Variants of a nanobody against a four helix bundle protein

The starting design is a 122-residue nanobody that sits against the helices of its target, a four helix bundle protein from Nitrosopumilales. Every structure and outcome here is computed, and none is measured.

Target sequence: MTVTKIAKLPVFLNKIIDDITVIALSSQMLELRFKKSLDDETKVYFQQIRNRCNVISKNIYENADKFPSRH

Starting design: QVQLVESGGGLVQAGGSLRLSCAASGFIFGITTMAWFRRAPGKEREFVAAIYLRYGIPFYTDSVKGRFTISRDHAKNTVSLQMNSLRPEDTAVYYCAAVRGLRELDSEDNYWGQGTRVTVSA

Modelled complex:
């Protein structure tokens, strides 16, 4: 059987992208809230969170066409 | 390729209200978030509010929570900032930013408007 799971890629991918975006925005809000008290190590953790969100987003867009939504 | 035009600034007395608007035009594909920043005389630009455009999820800096409301008009590519209970320390030039993808809200590479001046007199 060639279809073993639901092919709702546009909706599913959009939900993942939305969650990643909110995570990145929330991380930026926390960074802005404590801006004056952040040490360099903590700033690196915020940068890592943003970097990981960007990598996930890029991977999703690069692979979105591999999951056709025809059903 | 995105052009932003702010409007709605002006002079208002403390306790008053203003509504700022930011209209986006051009190639807006990939813009995920719109934000307001402000710069008071002699100070660095600071974050005020942002909205995640797809679902209208708002974010605010602490000093404006409960007084400012960011909202969007999806049909007109417009984001608004309703500013109530204004204080003299809200005096600043207010800038709109449009953020592509997951770029940082305060990135210089974002699309920025030219700003609209808000003056709150005592």

Numbering is sequential along each chain. In the binder's CDR2, Y52, R54 and Y55 gather around target D18, while F59 lies on target L25 and M29. From CDR3, L105 shares that hydrophobic patch, L102 rests against target T21, C53 and N54, and E104 pairs with target R50. In the framework, F47 covers target M29 and L32, and D62 forms a salt bridge with target R33.

Here's what F59V does to this binder: it lowers predicted affinity. The phenylalanine spans target L25 and M29, and with valine the nanobody has no reliable modelled placement. Valine is probably too short to cover that surface.

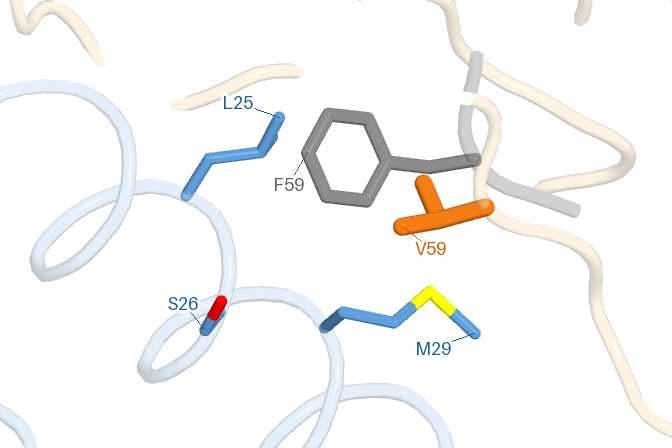
Binder change F59V, with the old side chain in gray, the new one in orange, and target L25, S26 and M29 in blue. Each close-up shows one of several predicted models, with close polar atoms joined by dashes; the description keeps to bonds found in a majority of the models.

The binder is next modified through L105T, and its predicted affinity falls. The leucine lies against target L25 and M29, and its backbone hydrogen bonds to target Q28. The variant cannot be placed with confidence, but a shorter, partly polar side chain seems a poor partner for this patch.

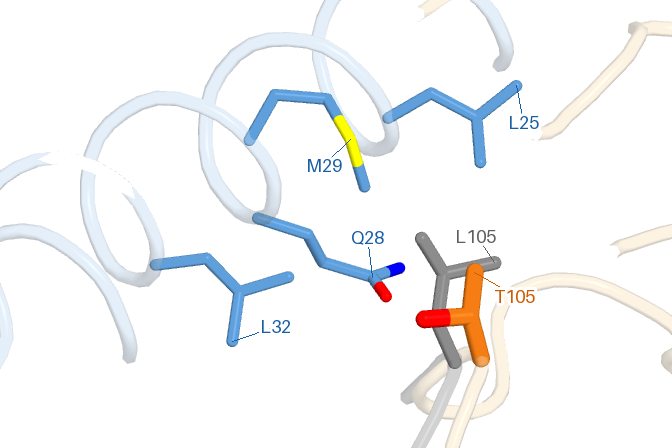
Binder change L105T beside target L25, Q28, M29 and L32.

If Y52N goes ahead, the design is expected to roughly match the current lead, which is still the start. Tyrosine hydrogen bonds to target D18 and touches D18, T21 and L25, whereas asparagine contacts target V22. Binder Y55 gains packing and a hydrogen bond with target D19, and binder L102 reaches target I20, perhaps offsetting the losses. The change is not kept.

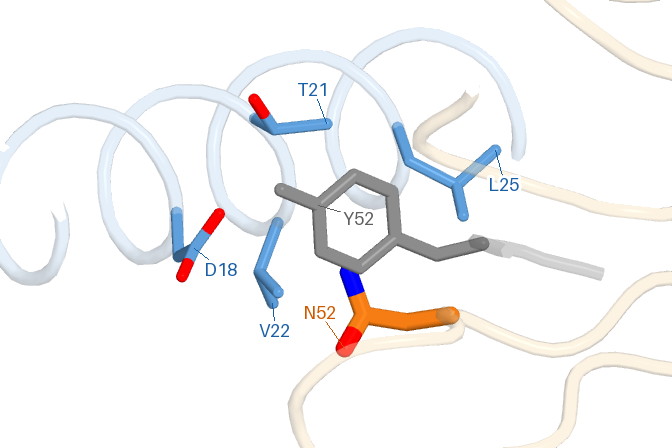
Binder change Y52N with target D18, T21, V22 and L25.

Set against the current lead, F59I underperforms in the prediction. Without the ring over target L25 and M29, no dependable pose emerges. Isoleucine is hydrophobic, as valine is, so the position appears to need the reach or flat face of phenylalanine as well.

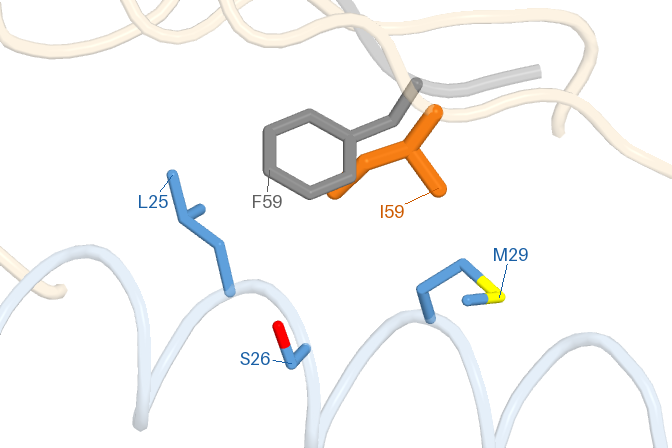
Binder change F59I near target L25, S26 and M29.

E104D leaves predicted affinity about the same. The shorter aspartate packs against target Q28 instead of R50 but keeps the salt bridge to R50, so charge seems to matter more than length. The current lead retains glutamate.

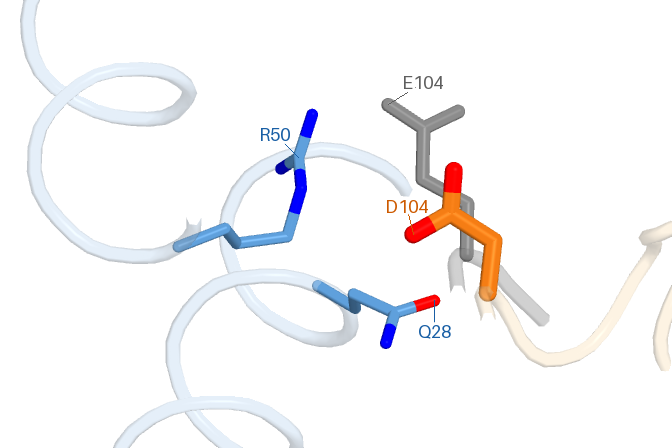
Binder change E104D beside target Q28 and R50.

With L105Y, computed affinity falls. Tyrosine replaces the leucine on target L25 and M29, and the binding arrangement becomes uncertain. Taken with threonine, this suggests that the site prefers a medium-sized, fully nonpolar side chain.

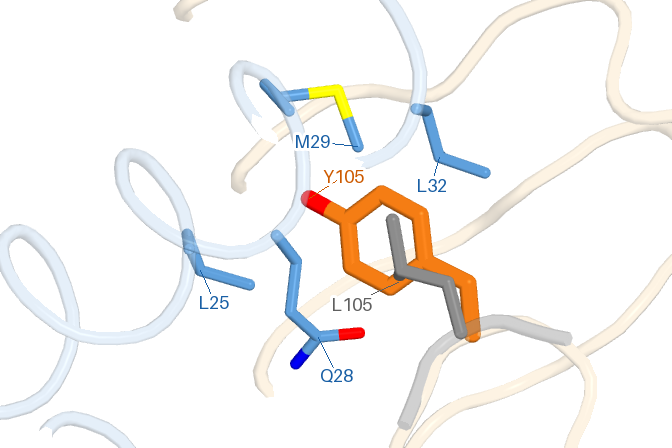
Binder change L105Y with target L25, Q28, M29 and L32.

If L102Y is made, the current lead remains the better predicted binder. Leucine fits against target T21, C53 and N54, while the tyrosine design has no trustworthy pose. There may be too little room here for a rigid ring.

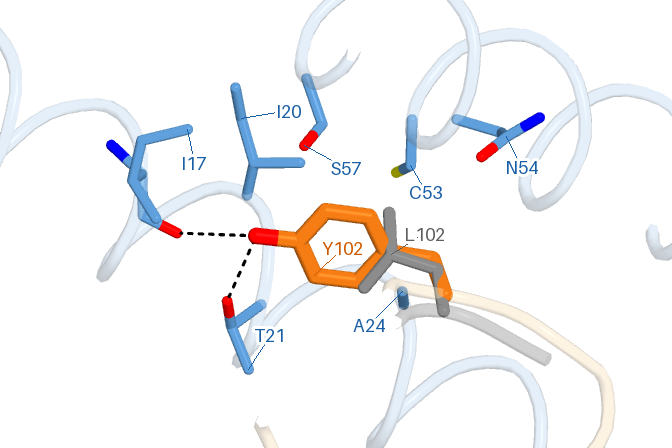
Binder change L102Y among target I17, I20, T21, A24, C53, N54 and S57.

R54Y ranks below the current lead in the prediction. It removes the arginine that packs and forms a salt bridge with target D18, and the complex is no longer modelled convincingly. The likely trouble is that tyrosine gives up the charge while remaining bulky.

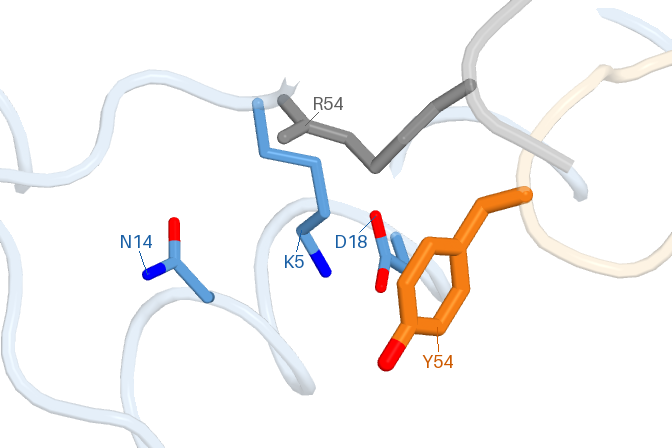
Binder change R54Y near target K5, N14 and D18.

R54S raises predicted affinity, and this design becomes the current lead. Serine trades the salt bridge for a hydrogen bond to the same target D18. Next door, binder Y55 gains a hydrogen bond to target D19 and contact with target V22. A small polar residue may let CDR2 settle against the helix while still engaging the carboxylate.

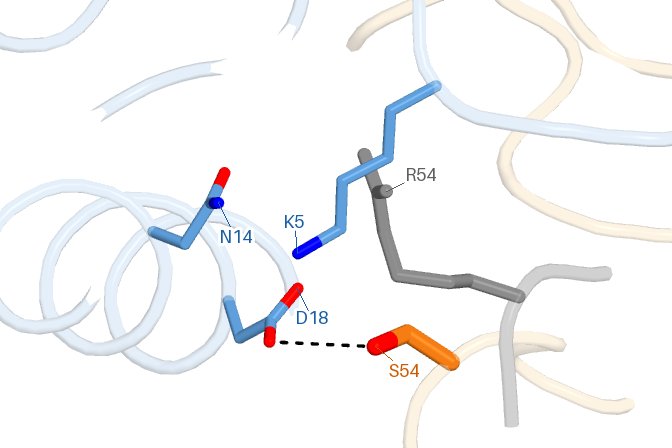
Binder change R54S near target K5, N14 and D18.

When the binder is modified through S54L, its predicted affinity falls sharply. Leucine's side chain cannot make serine's hydrogen bond to target D18, and the nanobody's position is left unresolved. Nonpolar bulk probably sits badly against that charge.

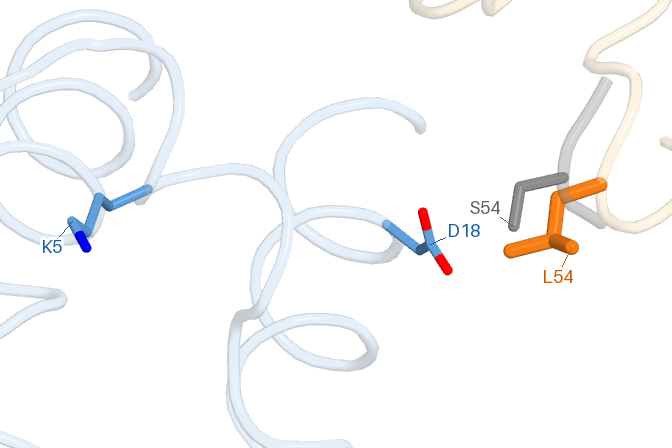
Binder change S54L beside target K5 and D18.

If Y52H goes ahead, the current lead is expected to be outperformed. Histidine loses tyrosine's hydrogen bond to target D18 but still touches target D18, T21, V22 and L25, and binder Y55 now also packs against target D19. The smaller ring may fit more comfortably while preserving contacts that asparagine gives up. The current lead now carries Y52H and R54S.

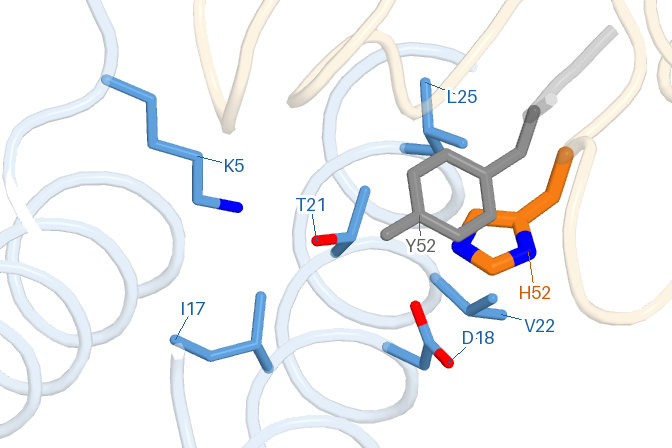
Binder change Y52H with target D18, T21, V22 and L25.

Against that lead, Y55D underperforms in the prediction. Tyrosine lies across target D18, D19 and V22 and hydrogen bonds to D19, whereas aspartate only grazes V22. Besides covering less surface, it is probably repelled by the two target aspartates.

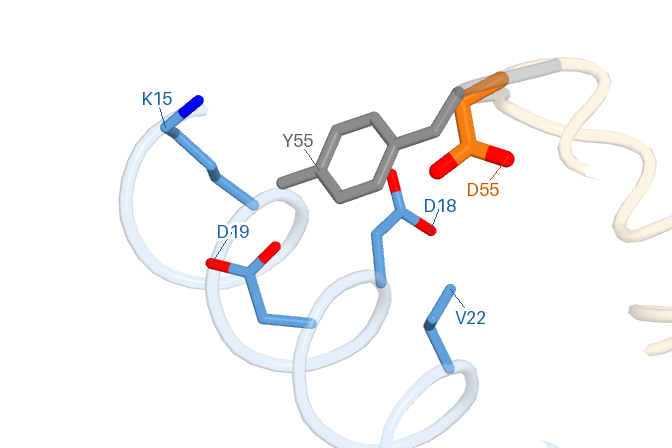
Binder change Y55D near target K15, D18, D19 and V22.

Made in the current lead, E104D again leaves computed affinity roughly unchanged. Contact with target Q28 goes, but the salt bridge to target R50 survives, which seems to be enough. Glutamate stays.

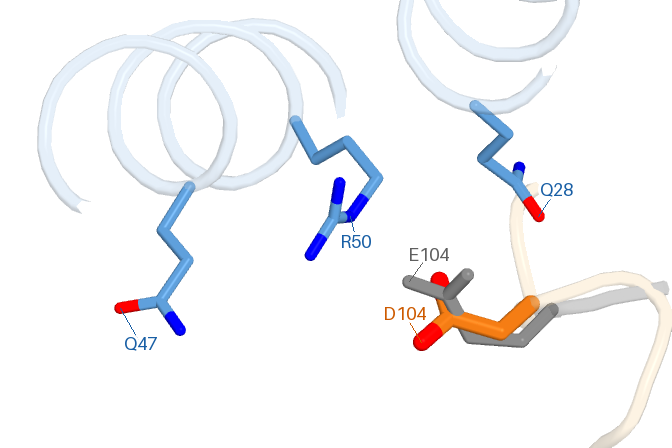
Binder change E104D with target Q28, Q47 and R50.

With T33D in CDR1, predicted affinity drops steeply. Threonine rests on target L25, which aspartate hardly reaches. Binder H52 also loses target L25 and binder E104 loses target Q28, despite new contacts elsewhere with target T21, S26 and Q28. Holding a charge beside a hydrophobic patch is the likely cost.

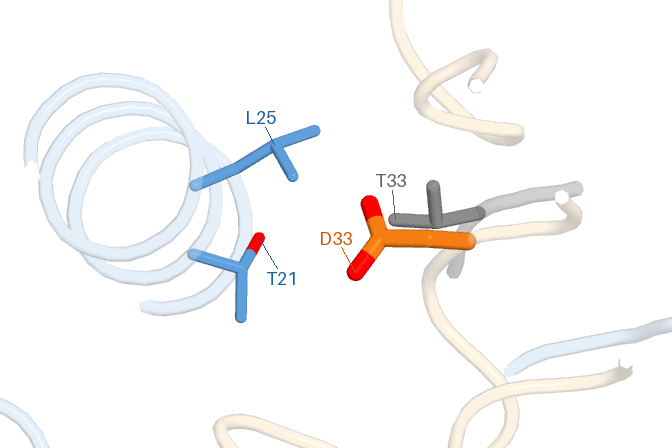
Binder change T33D beside target T21 and L25.

If L102A is made, the design is predicted to beat the current lead, and it takes over. Alanine keeps leucine's contacts with target I20, T21 and C53 and adds a backbone hydrogen bond to target S57. Binder G30 and R100 engage target Y61, and binder H52 hydrogen bonds to the backbone of target D18, while binder E104 and L105 each lose an interaction with target Q28. Less bulk may let the loop lie closer to the helices, which would also fit the tyrosine result.

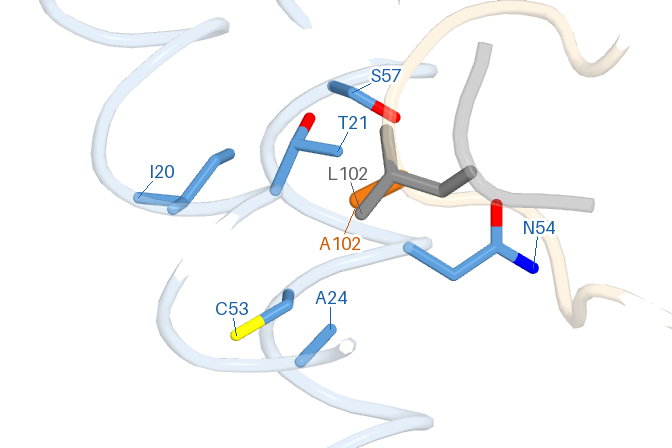
Binder change L102A among target I20, T21, A24, C53, N54 and S57.

Compared with the current lead, A102T is a weaker predicted binder. Threonine touches target T21, A24 and C53 and hydrogen bonds to N54, but loses I20 and the backbone bond to S57. The contacts of binder G30 and R100 with target Y61 go too, as does the backbone bond from binder G101 to target T21. Even a small branched side chain seems to shift the loop.

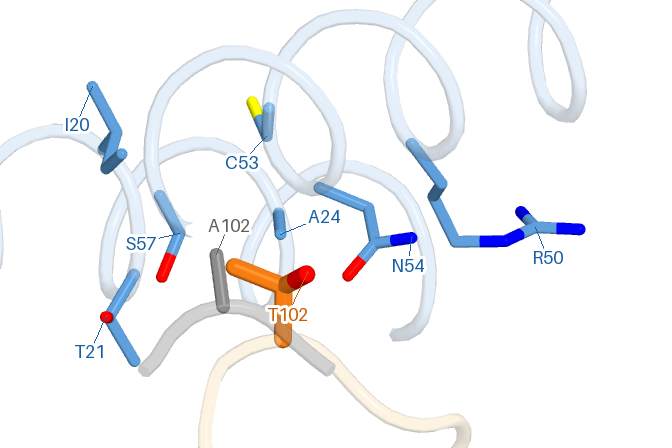
Binder change A102T among target I20, T21, A24, C53, N54 and S57.

The best design carries Y52H, R54S and L102A. It is predicted to bind far better than the start, with moderate confidence in its modelled interface.

Final design: QVQLVESGGGLVQAGGSLRLSCAASGFIFGITTMAWFRRAPGKEREFVAAIHLSYGIPFYTDSVKGRFTISRDHAKNTVSLQMNSLRPEDTAVYYCAAVRGARELDSEDNYWGQGTRVTVSA

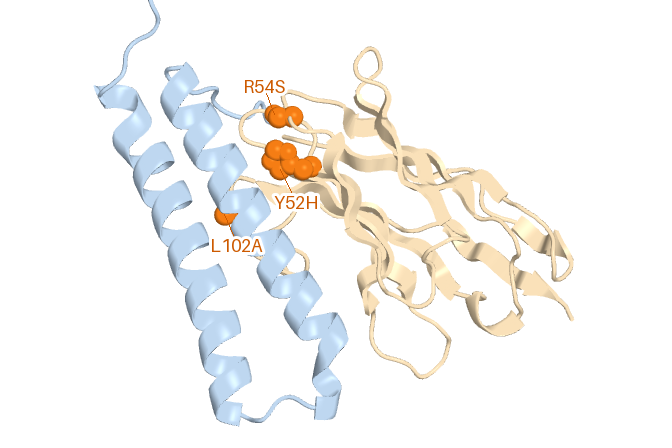
The final complex, with the target in pale blue, the binder in pale orange, and the Y52H, R54S and L102A side chains as orange spheres.

The predictions favor a binder that covers target L25, M29 and L32 with nonpolar side chains: phenylalanine at 59 and leucine at 105, alongside the unvaried F47. Around target D18, D19 and V22, they favor a compact ring at binder position 52, a small hydrogen bond donor at 54 and tyrosine at 55. In CDR3, they prefer alanine at 102, apparently leaving the backbone free to bond to the helices, and accept either acidic residue at 104 opposite target R50. They argue against aspartate at binder positions 33 and 55, bulky side chains at 54 and 102, and beta-branched replacements at 59, 102 and 105.